Q: The target is the SUEL-type lectin domain of Arabidopsis thaliana beta-galactosidase 14: KDMRLKAVMRCPPEKQMVEVQFASFGDPTGTCGNFTMGKCSASKSKEVVEKECLGRNYCSIVVARETFGDKGCPEIVKTLAVQVKCE

The starting nanobody, numbered sequentially along its chain: EVQLVESGGGLVQPGGSLTLSCAASGSTSSIVFTAWYRQAPGKKRELVAGILSSGKTVYMDSVKGRFTISRDNAKNSVYLQMNSLRAEDTAVYYCAARSRSNPNADYWGQGTLVTVSS

Predicted structure:
């Protein structure tokens, strides 16, 4: 059983993720549609989400520094905010 | 099922150009995303460029402005035009596709080697 924290994105039936509209692993603020990137965002946040999710109906990403190759801001607990477009 | 065949790899000098081709056959109408990945020795495979069925494209930052992905629907083919090649572009390049009919699996070609060397 996998106990790691995961972010799960899913589109409605018959649709796929066609755009990553926002992605930040770090210190994002806000809610869906109104996300703001903080100063601790991992530089590859969007690329990681694109690699895993584009063209899929469903994707999951382990929310951890090793997933994003990230060493910045070591004293904060980083979180992930993602917004995708389905079509 | 979808089958992918890459071609166009080879040896090129720094600053040179190559065009990679990815021909798809089988159930090609269900493809929603076709992409080029590359893998250099000792490194993880990385997304280079991709094209959605809508025509929208994505590129990794290091290739923007140098590489162009395009699609010819009549030939069921996707192309990667690689200009201003650098030594760090040396890798095996793989074509991959994601299909609506099998959304949790990727289809992969066998790869084509690109070597950029003086």
């Amino acid at each position: 059983k996998d106990m790691r924290l995961k972010a799960v994105m899913r589109c409605p039936p018959e649709k796929q993720m066609v755009e990553v509209q926002f992605a930040s692993f770090g210190d994002p603020t806000g809610t869906c549609g109104n996300f703001t990137m903080g100063k601790c965002s991992a530089s590859k946040s969007k690329e990681v989400v694109e690699k895993e999710c584009l063209g899929r109906n469903y994707c999951s990403i382990v929310v951890a520094r090793e997933t994003f190759g990230d060493k910045g801001c070591p004293e904060i607990v980083k979180t992930l905010a993602v917004q995708v477009k389905c079509e | 099922e979808v089958q992918l065949v890459e071609s166009g790899g080879g040896l090129v000098q720094p600053g040179g150009s190559l065009t990679l081709s990815c021909a798809a056959s089988g159930s090609t109408s269900s493809i929603v995303f076709t992409a080029w990945y590359r893998q250099a020795p000792g490194k993880k495979r990385e997304l280079v460029a991709g094209i959605l069925s809508s025509g929208k494209t994505v590129y990794m930052d290091s290739v923007k402005g140098r590489f162009t992905i395009s699609r010819d629907n009549a030939k069921n083919s996707v192309y990667l035009q690689m200009n201003s090649l650098r030594a760090e572009d040396t890798a095996v390049y793989y074509c991959a596709a994601r299909s609506r009919s099998n959304p949790n699996a990727d289809y992969w070609g066998q790869g084509t080697l690109v070597t950029v060397s003086s």

Every judgment of binding here, like every structure, comes from computation rather than experiment.

How would L52Q/A105Q in the binder change its interaction with the target?

A: It is predicted to weaken it. In the starting design, L52 in CDR2 rests against target V18, and A105 in CDR3 grazes target R56. The variant cannot be placed reliably, so its contacts are unknown. Polar glutamine may suit V18 poorly, but either change could be responsible.

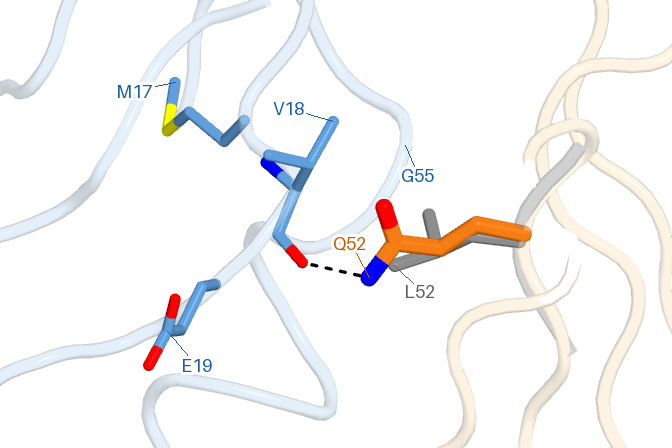
L52Q near target V18 and E19, with the old side chain gray, the new one orange and target residues blue. Here and below, any dashes link polar atoms that lie close in one sampled model; some don't hold up in repeat predictions, and the text doesn't count them.

Q: Should R98F/N104F bind worse than the incumbent, still the starting design?

A: Yes, the prediction is worse. In CDR3, R98 hydrogen-bonds to the backbone of target K51 and L54 and lies against G55 and R56, while N104 brushes target R56 and Y58. No dependable pose emerges for the variant. Phenylalanine cannot make arginine's side-chain hydrogen bonds, a plausible cost that this step does not isolate.

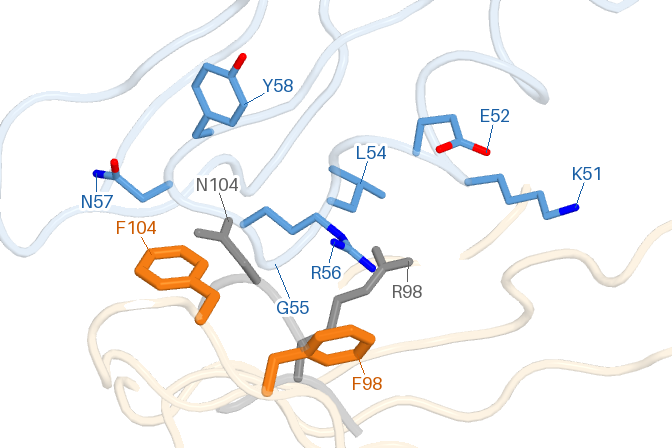
R98F/N104F beside target K51, L54, R56 and Y58.

Q: Is V32I/F33Y/S99L going to bind worse?

A: No, about equally in the model, so the incumbent stays. In CDR1, I32 meets target Q16 and G55 as valine does, and Y33 keeps phenylalanine's contact with target L54. Neither residue at CDR3 position 99 makes a lasting contact. Similar side chains seem to do similar jobs here.

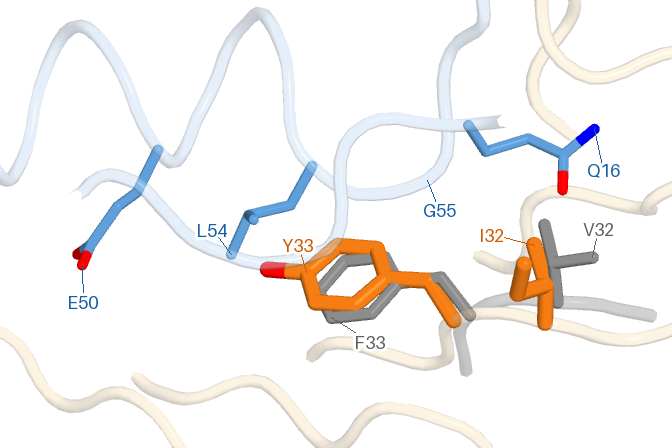
V32I/F33Y with target Q16, L54 and G55.

Q: Should I expect T57P/S99L/P103S to leave binding intact, or change it?

A: Expect a change for the better, and all three carry forward. CDR2 position 57 has no stable target contact before or after. In CDR3, L99 now skims target G55, while S103 gives up proline's faint touch on target R56. Framework R45 also loses a backbone hydrogen bond to target K51. These contacts do not explain the gain.

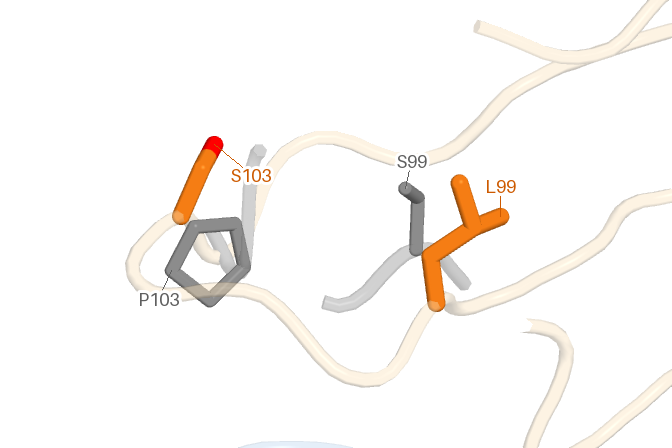
P103S and S99L, with no target residue close enough to draw.

Q: What would you expect V32Y to do to binding strength, if anything?

A: Probably weaken it greatly. Binder V32 sits against target G55, and with tyrosine the model finds no convincing pose. Packing against glycine means approaching the backbone closely, so the ring or its hydroxyl may be hard to accommodate in this design.

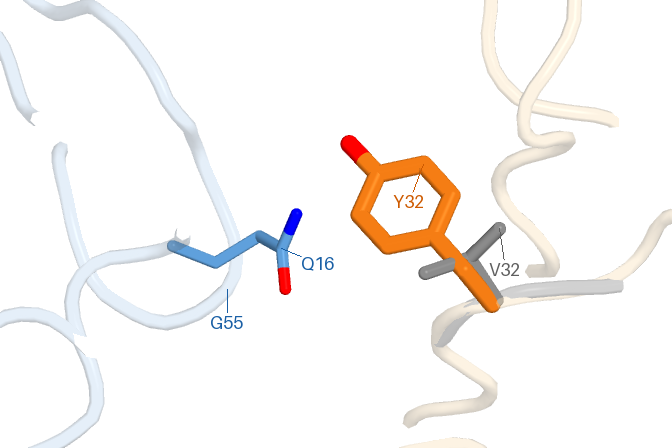
V32Y near target Q16 and G55, with the old binder laid onto the new pose.

Q: Predict the consequence of F33W for target engagement.

A: Probably slightly stronger engagement, and W33 joins the incumbent. Both rings lie against target L54 and G55. With no new partner involved, the larger indole may simply cover the leucine and neighboring backbone a little better.

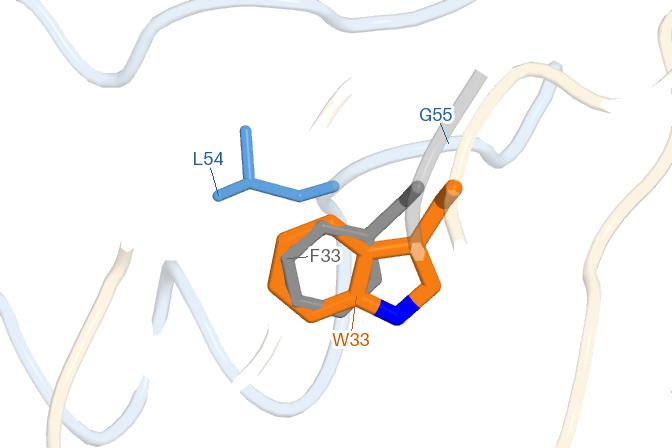
F33W beside target L54 and G55.

Q: How would R100Y/N104W/D106E change the interaction?

A: It is predicted to weaken it severely. In the incumbent's CDR3, R100 hydrogen-bonds to the backbone of target E14 and E87, N104 packs against and hydrogen-bonds with target R56 and Y58, and D106 forms a salt bridge with that same arginine. The variant has no trustworthy pose. Disturbing this polar network may be costly, but no single change can be blamed.

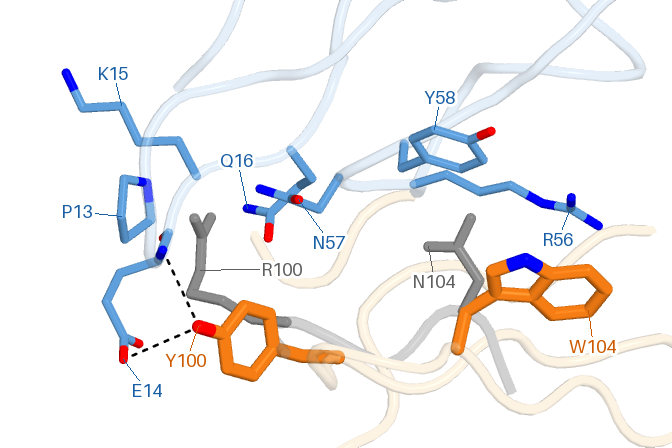
R100Y/N104W among target E14, Q16, R56 and Y58.

Q: Should V32F bind worse than the incumbent?

A: No, it is predicted to bind better, and it is kept. F32 retains valine's contacts with target Q16 and G55 and also reaches V18, a natural partner for a nonpolar ring. Binder R45 regains its bond to target K51. Size alone therefore seems a poor explanation for the V32Y result. The hydroxyl is a suspect, although tyrosine was tried beside binder F33 rather than W33.

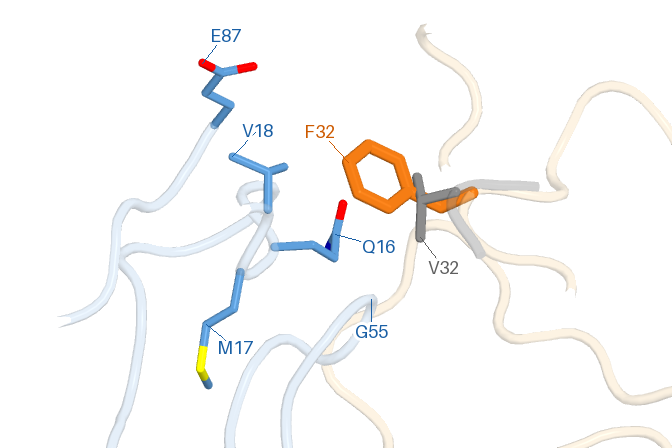
V32F with target Q16, V18 and G55.

Q: Is D106Q going to bind worse?

A: Yes, worse by the prediction. Binder D106 pairs its negative charge with target R56, whereas neutral glutamine only grazes that residue. Binder N104 also stops packing against it. Contacts appear elsewhere, but apparently do not make up for the lost salt bridge.

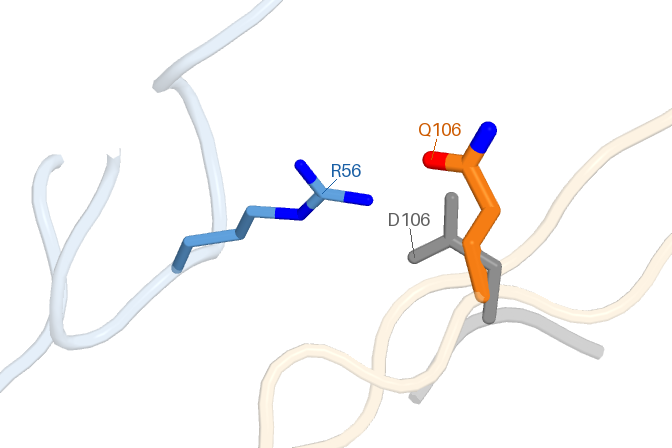
D106Q next to target R56.

Q: Should I expect L52F/N104Y to leave binding intact, or change it?

A: Expect an improvement, and both enter the incumbent. F52 keeps leucine's contact with target V18 and adds L54, spanning two hydrophobic side chains. Y104 keeps the backbone hydrogen bond to target R56 and extends the packing from R56 and Y58 to C59. Either ring could supply the gain, which comes despite a lost salt bridge between binder K56 and target E19.

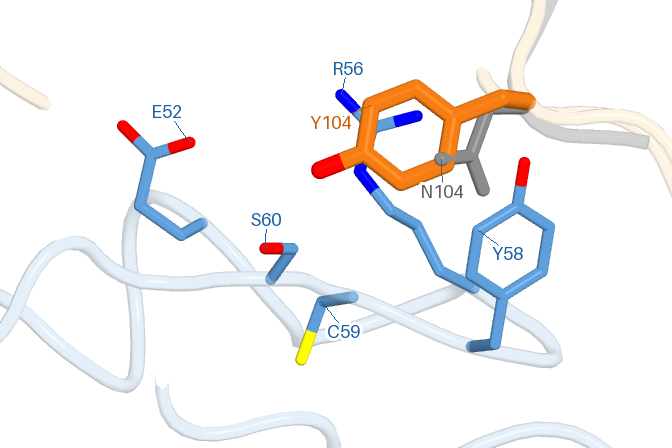
N104Y beside target R56, Y58 and C59.

Q: What would you expect W33Y to do to binding strength?

A: Probably nothing, so W33 stays. Tyrosine covers target L54 and G55 just as tryptophan does, which suggests that this patch accepts different aromatic faces with little preference.

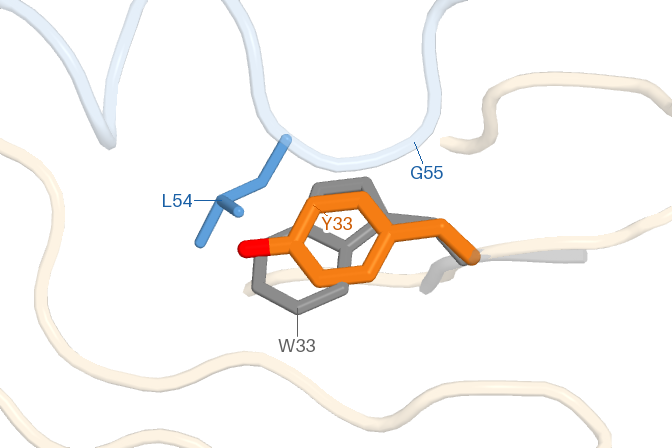
W33Y with target L54 and G55.

Q: Predict the consequence of F32N/Y104N for engagement.

A: Probably weaker engagement. Small, polar N32 loses target V18 and scarcely reaches Q16 and G55. N104 loses target C59 but still packs and hydrogen-bonds with R56 and Y58. The loss looks greater at binder position 32, though this step alone cannot separate the two.

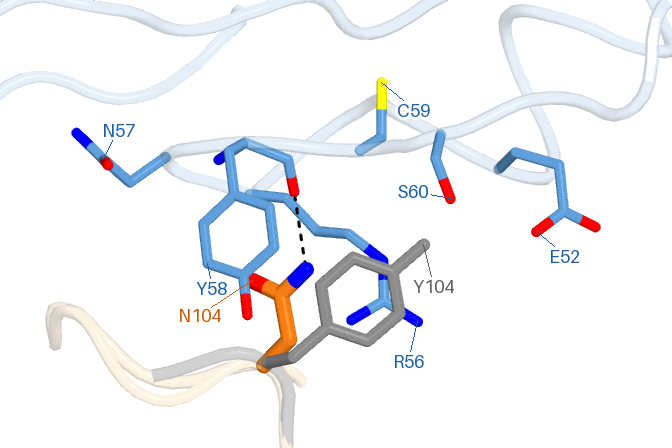
Y104N near target R56, Y58 and C59.

Q: How would W33F/F52L/Y104N change the interaction?

A: The model says it would weaken it sharply. All three restore starting residues. F33 still meets target L54 and G55, but L52 holds only target V18, letting go of L54, and N104 no longer reaches target C59. Binder K56 recovers its salt bridge to target E19, which seemingly cannot offset the reduced packing.

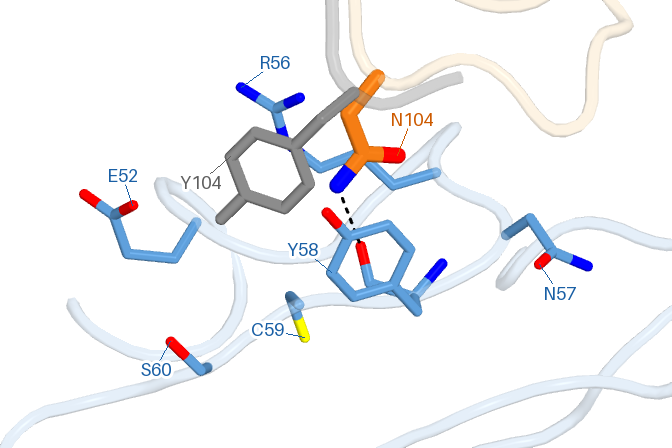
Y104N with target R56, N57, Y58 and C59.

Q: Should Y104N alone bind worse than the incumbent?

A: No, it is predicted to be about the same, and Y104 stays. Asparagine loses target C59 but keeps the packing on R56 and Y58 and the backbone bond to R56, adding another hydrogen bond there. By inference, F52 supplies most of the L52F/N104Y gain, and the losses in the previous two steps stem mainly from their other changes.

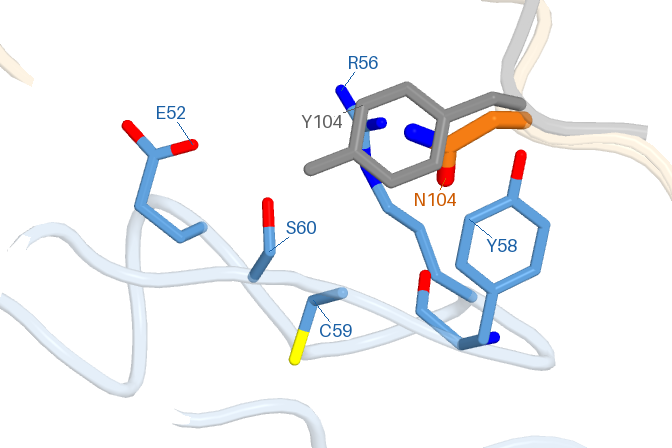
Y104N alongside target E52, R56, Y58 and C59.

Q: Is Y104F going to bind worse?

A: No, about equally in the prediction, leaving the incumbent in place. F104 keeps the backbone bond to target R56 and the contact with Y58, without packing on R56 or C59. The hydroxyl and those extra contacts appear dispensable.

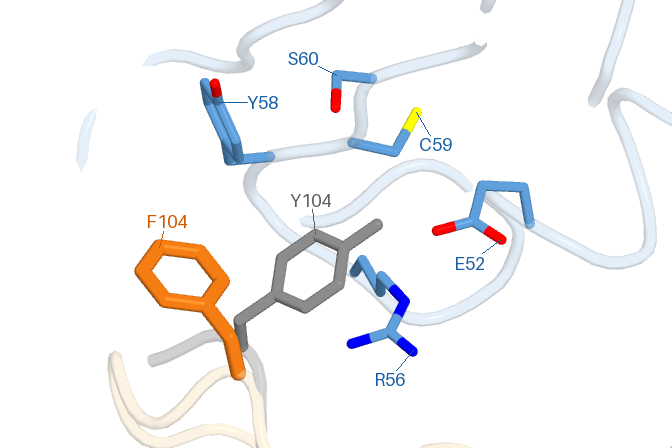
Y104F beside target R56, Y58 and C59.

Q: Should I expect F32T to leave binding intact, or change it?

A: Expect a change for the worse. Threonine still touches target Q16 and hydrogen-bonds to the backbone of G55, but falls short of V18. Binder Y104 also loses its backbone bond to target R56. A new polar bond seems a poor trade for the ring's hydrophobic reach.

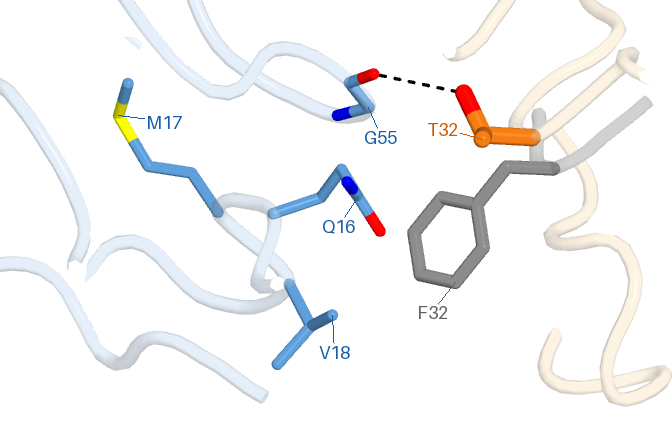
F32T with target Q16, V18 and G55.

Q: What would you expect R98F/N102S/D106P to do to binding strength?

A: Probably weaken it a great deal. The changes remove the groups through which R98 bonds to the target backbone and D106 pairs with target R56. Binder N102 only brushes target E14, N57 and Y58. Proline might also distort CDR3, but the variant cannot be positioned with confidence, and each change's share is unknown.

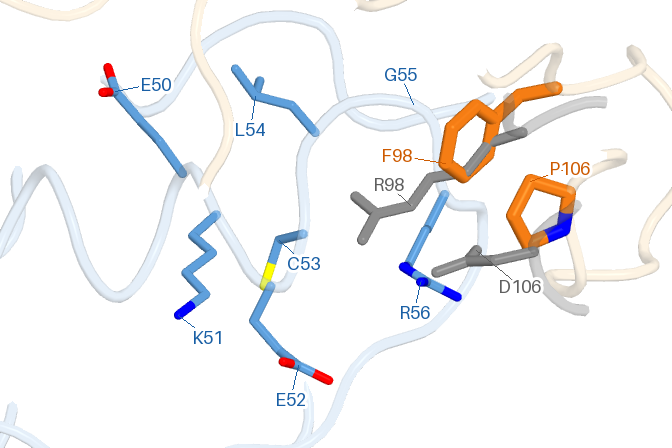
R98F/D106P near target K51, L54, G55 and R56.

Q: Predict the consequence of S101Q/Y104E for engagement.

A: Probably weaker engagement. Q101 loses serine's light touch on target Q16 and N57. E104 keeps the backbone bond to target R56 but forms no salt bridge with it, and packs only against Y58. The tolerated F104 has those same contacts, so the cost may lie in glutamate's charge or in S101Q.

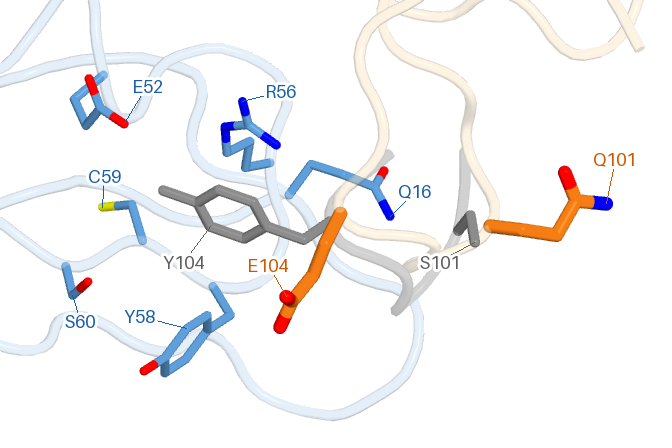
S101Q/Y104E among target Q16, E52, R56 and Y58.

Q: How would R98T change the interaction?

A: It is predicted to weaken it drastically. Threonine loses arginine's hydrogen bonds to the backbone of target K51 and L54 and hardly reaches G55. The binder shifts, and its F32 slips off target G55. New framework salt bridges to target K51 and E52 do not rescue it. Arginine's long reach and hydrogen-bond donors appear to anchor the pose, despite the like charge of target R56 nearby.

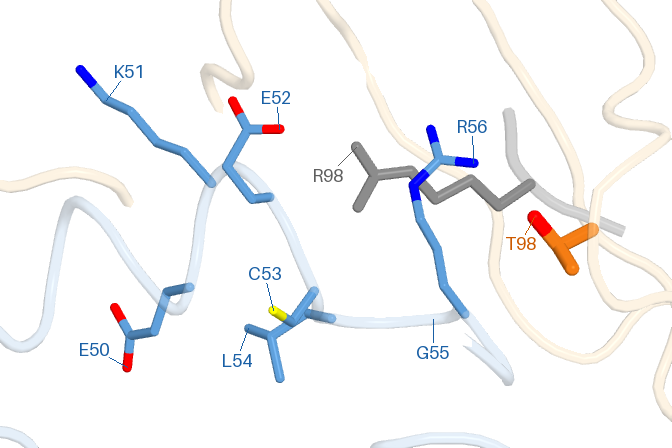
R98T beside target K51, L54, G55 and R56.

Q: Which design comes out best overall?

A: The one carrying V32F/F33W/L52F/T57P/S99L/P103S/N104Y. It is predicted to bind far better than the start, with moderate confidence in the modelled interface.

Its sequence: EVQLVESGGGLVQPGGSLTLSCAASGSTSSIFWTAWYRQAPGKKRELVAGIFSSGKPVYMDSVKGRFTISRDNAKNSVYLQMNSLRAEDTAVYYCAARLRSNSYADYWGQGTLVTVSS

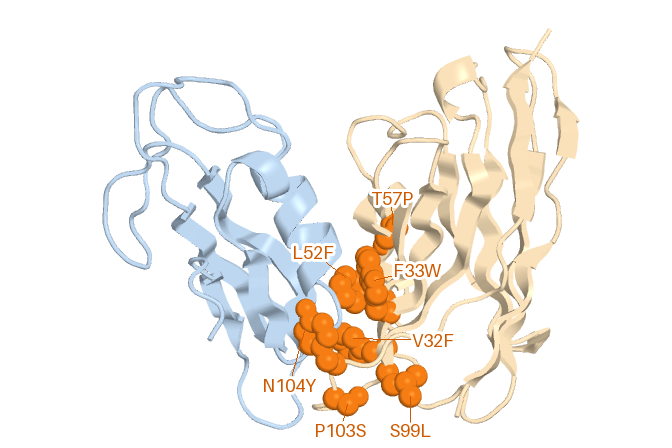
The whole final complex, with the target pale blue, the binder pale orange and side chains that differ from the start as orange spheres.

Q: What does this target want from a binder?

A: The predictions favor aromatic packing over target V18, L54 and G55. That means phenylalanine at binder position 32 and, by inference, at 52, plus a ring at 33, where tryptophan slightly beats phenylalanine and tyrosine roughly matches tryptophan.

They also favor two polar anchors in CDR3: R98, bonding to the backbone of target K51 and L54, and D106, pairing with target R56. Binder position 104 bonds to that arginine through its backbone and accepts tyrosine, phenylalanine or asparagine. Framework R45, L47 and M60 line the target helix around E47, E50 and K51, though no step tests them. T57P/S99L/P103S helps as a group, for unclear reasons.

The predictions argue against tyrosine or small polar residues at binder position 32, replacing R98, and removing the charge at 106. Combinations that swap several of CDR3's bonded residues at once also fare poorly.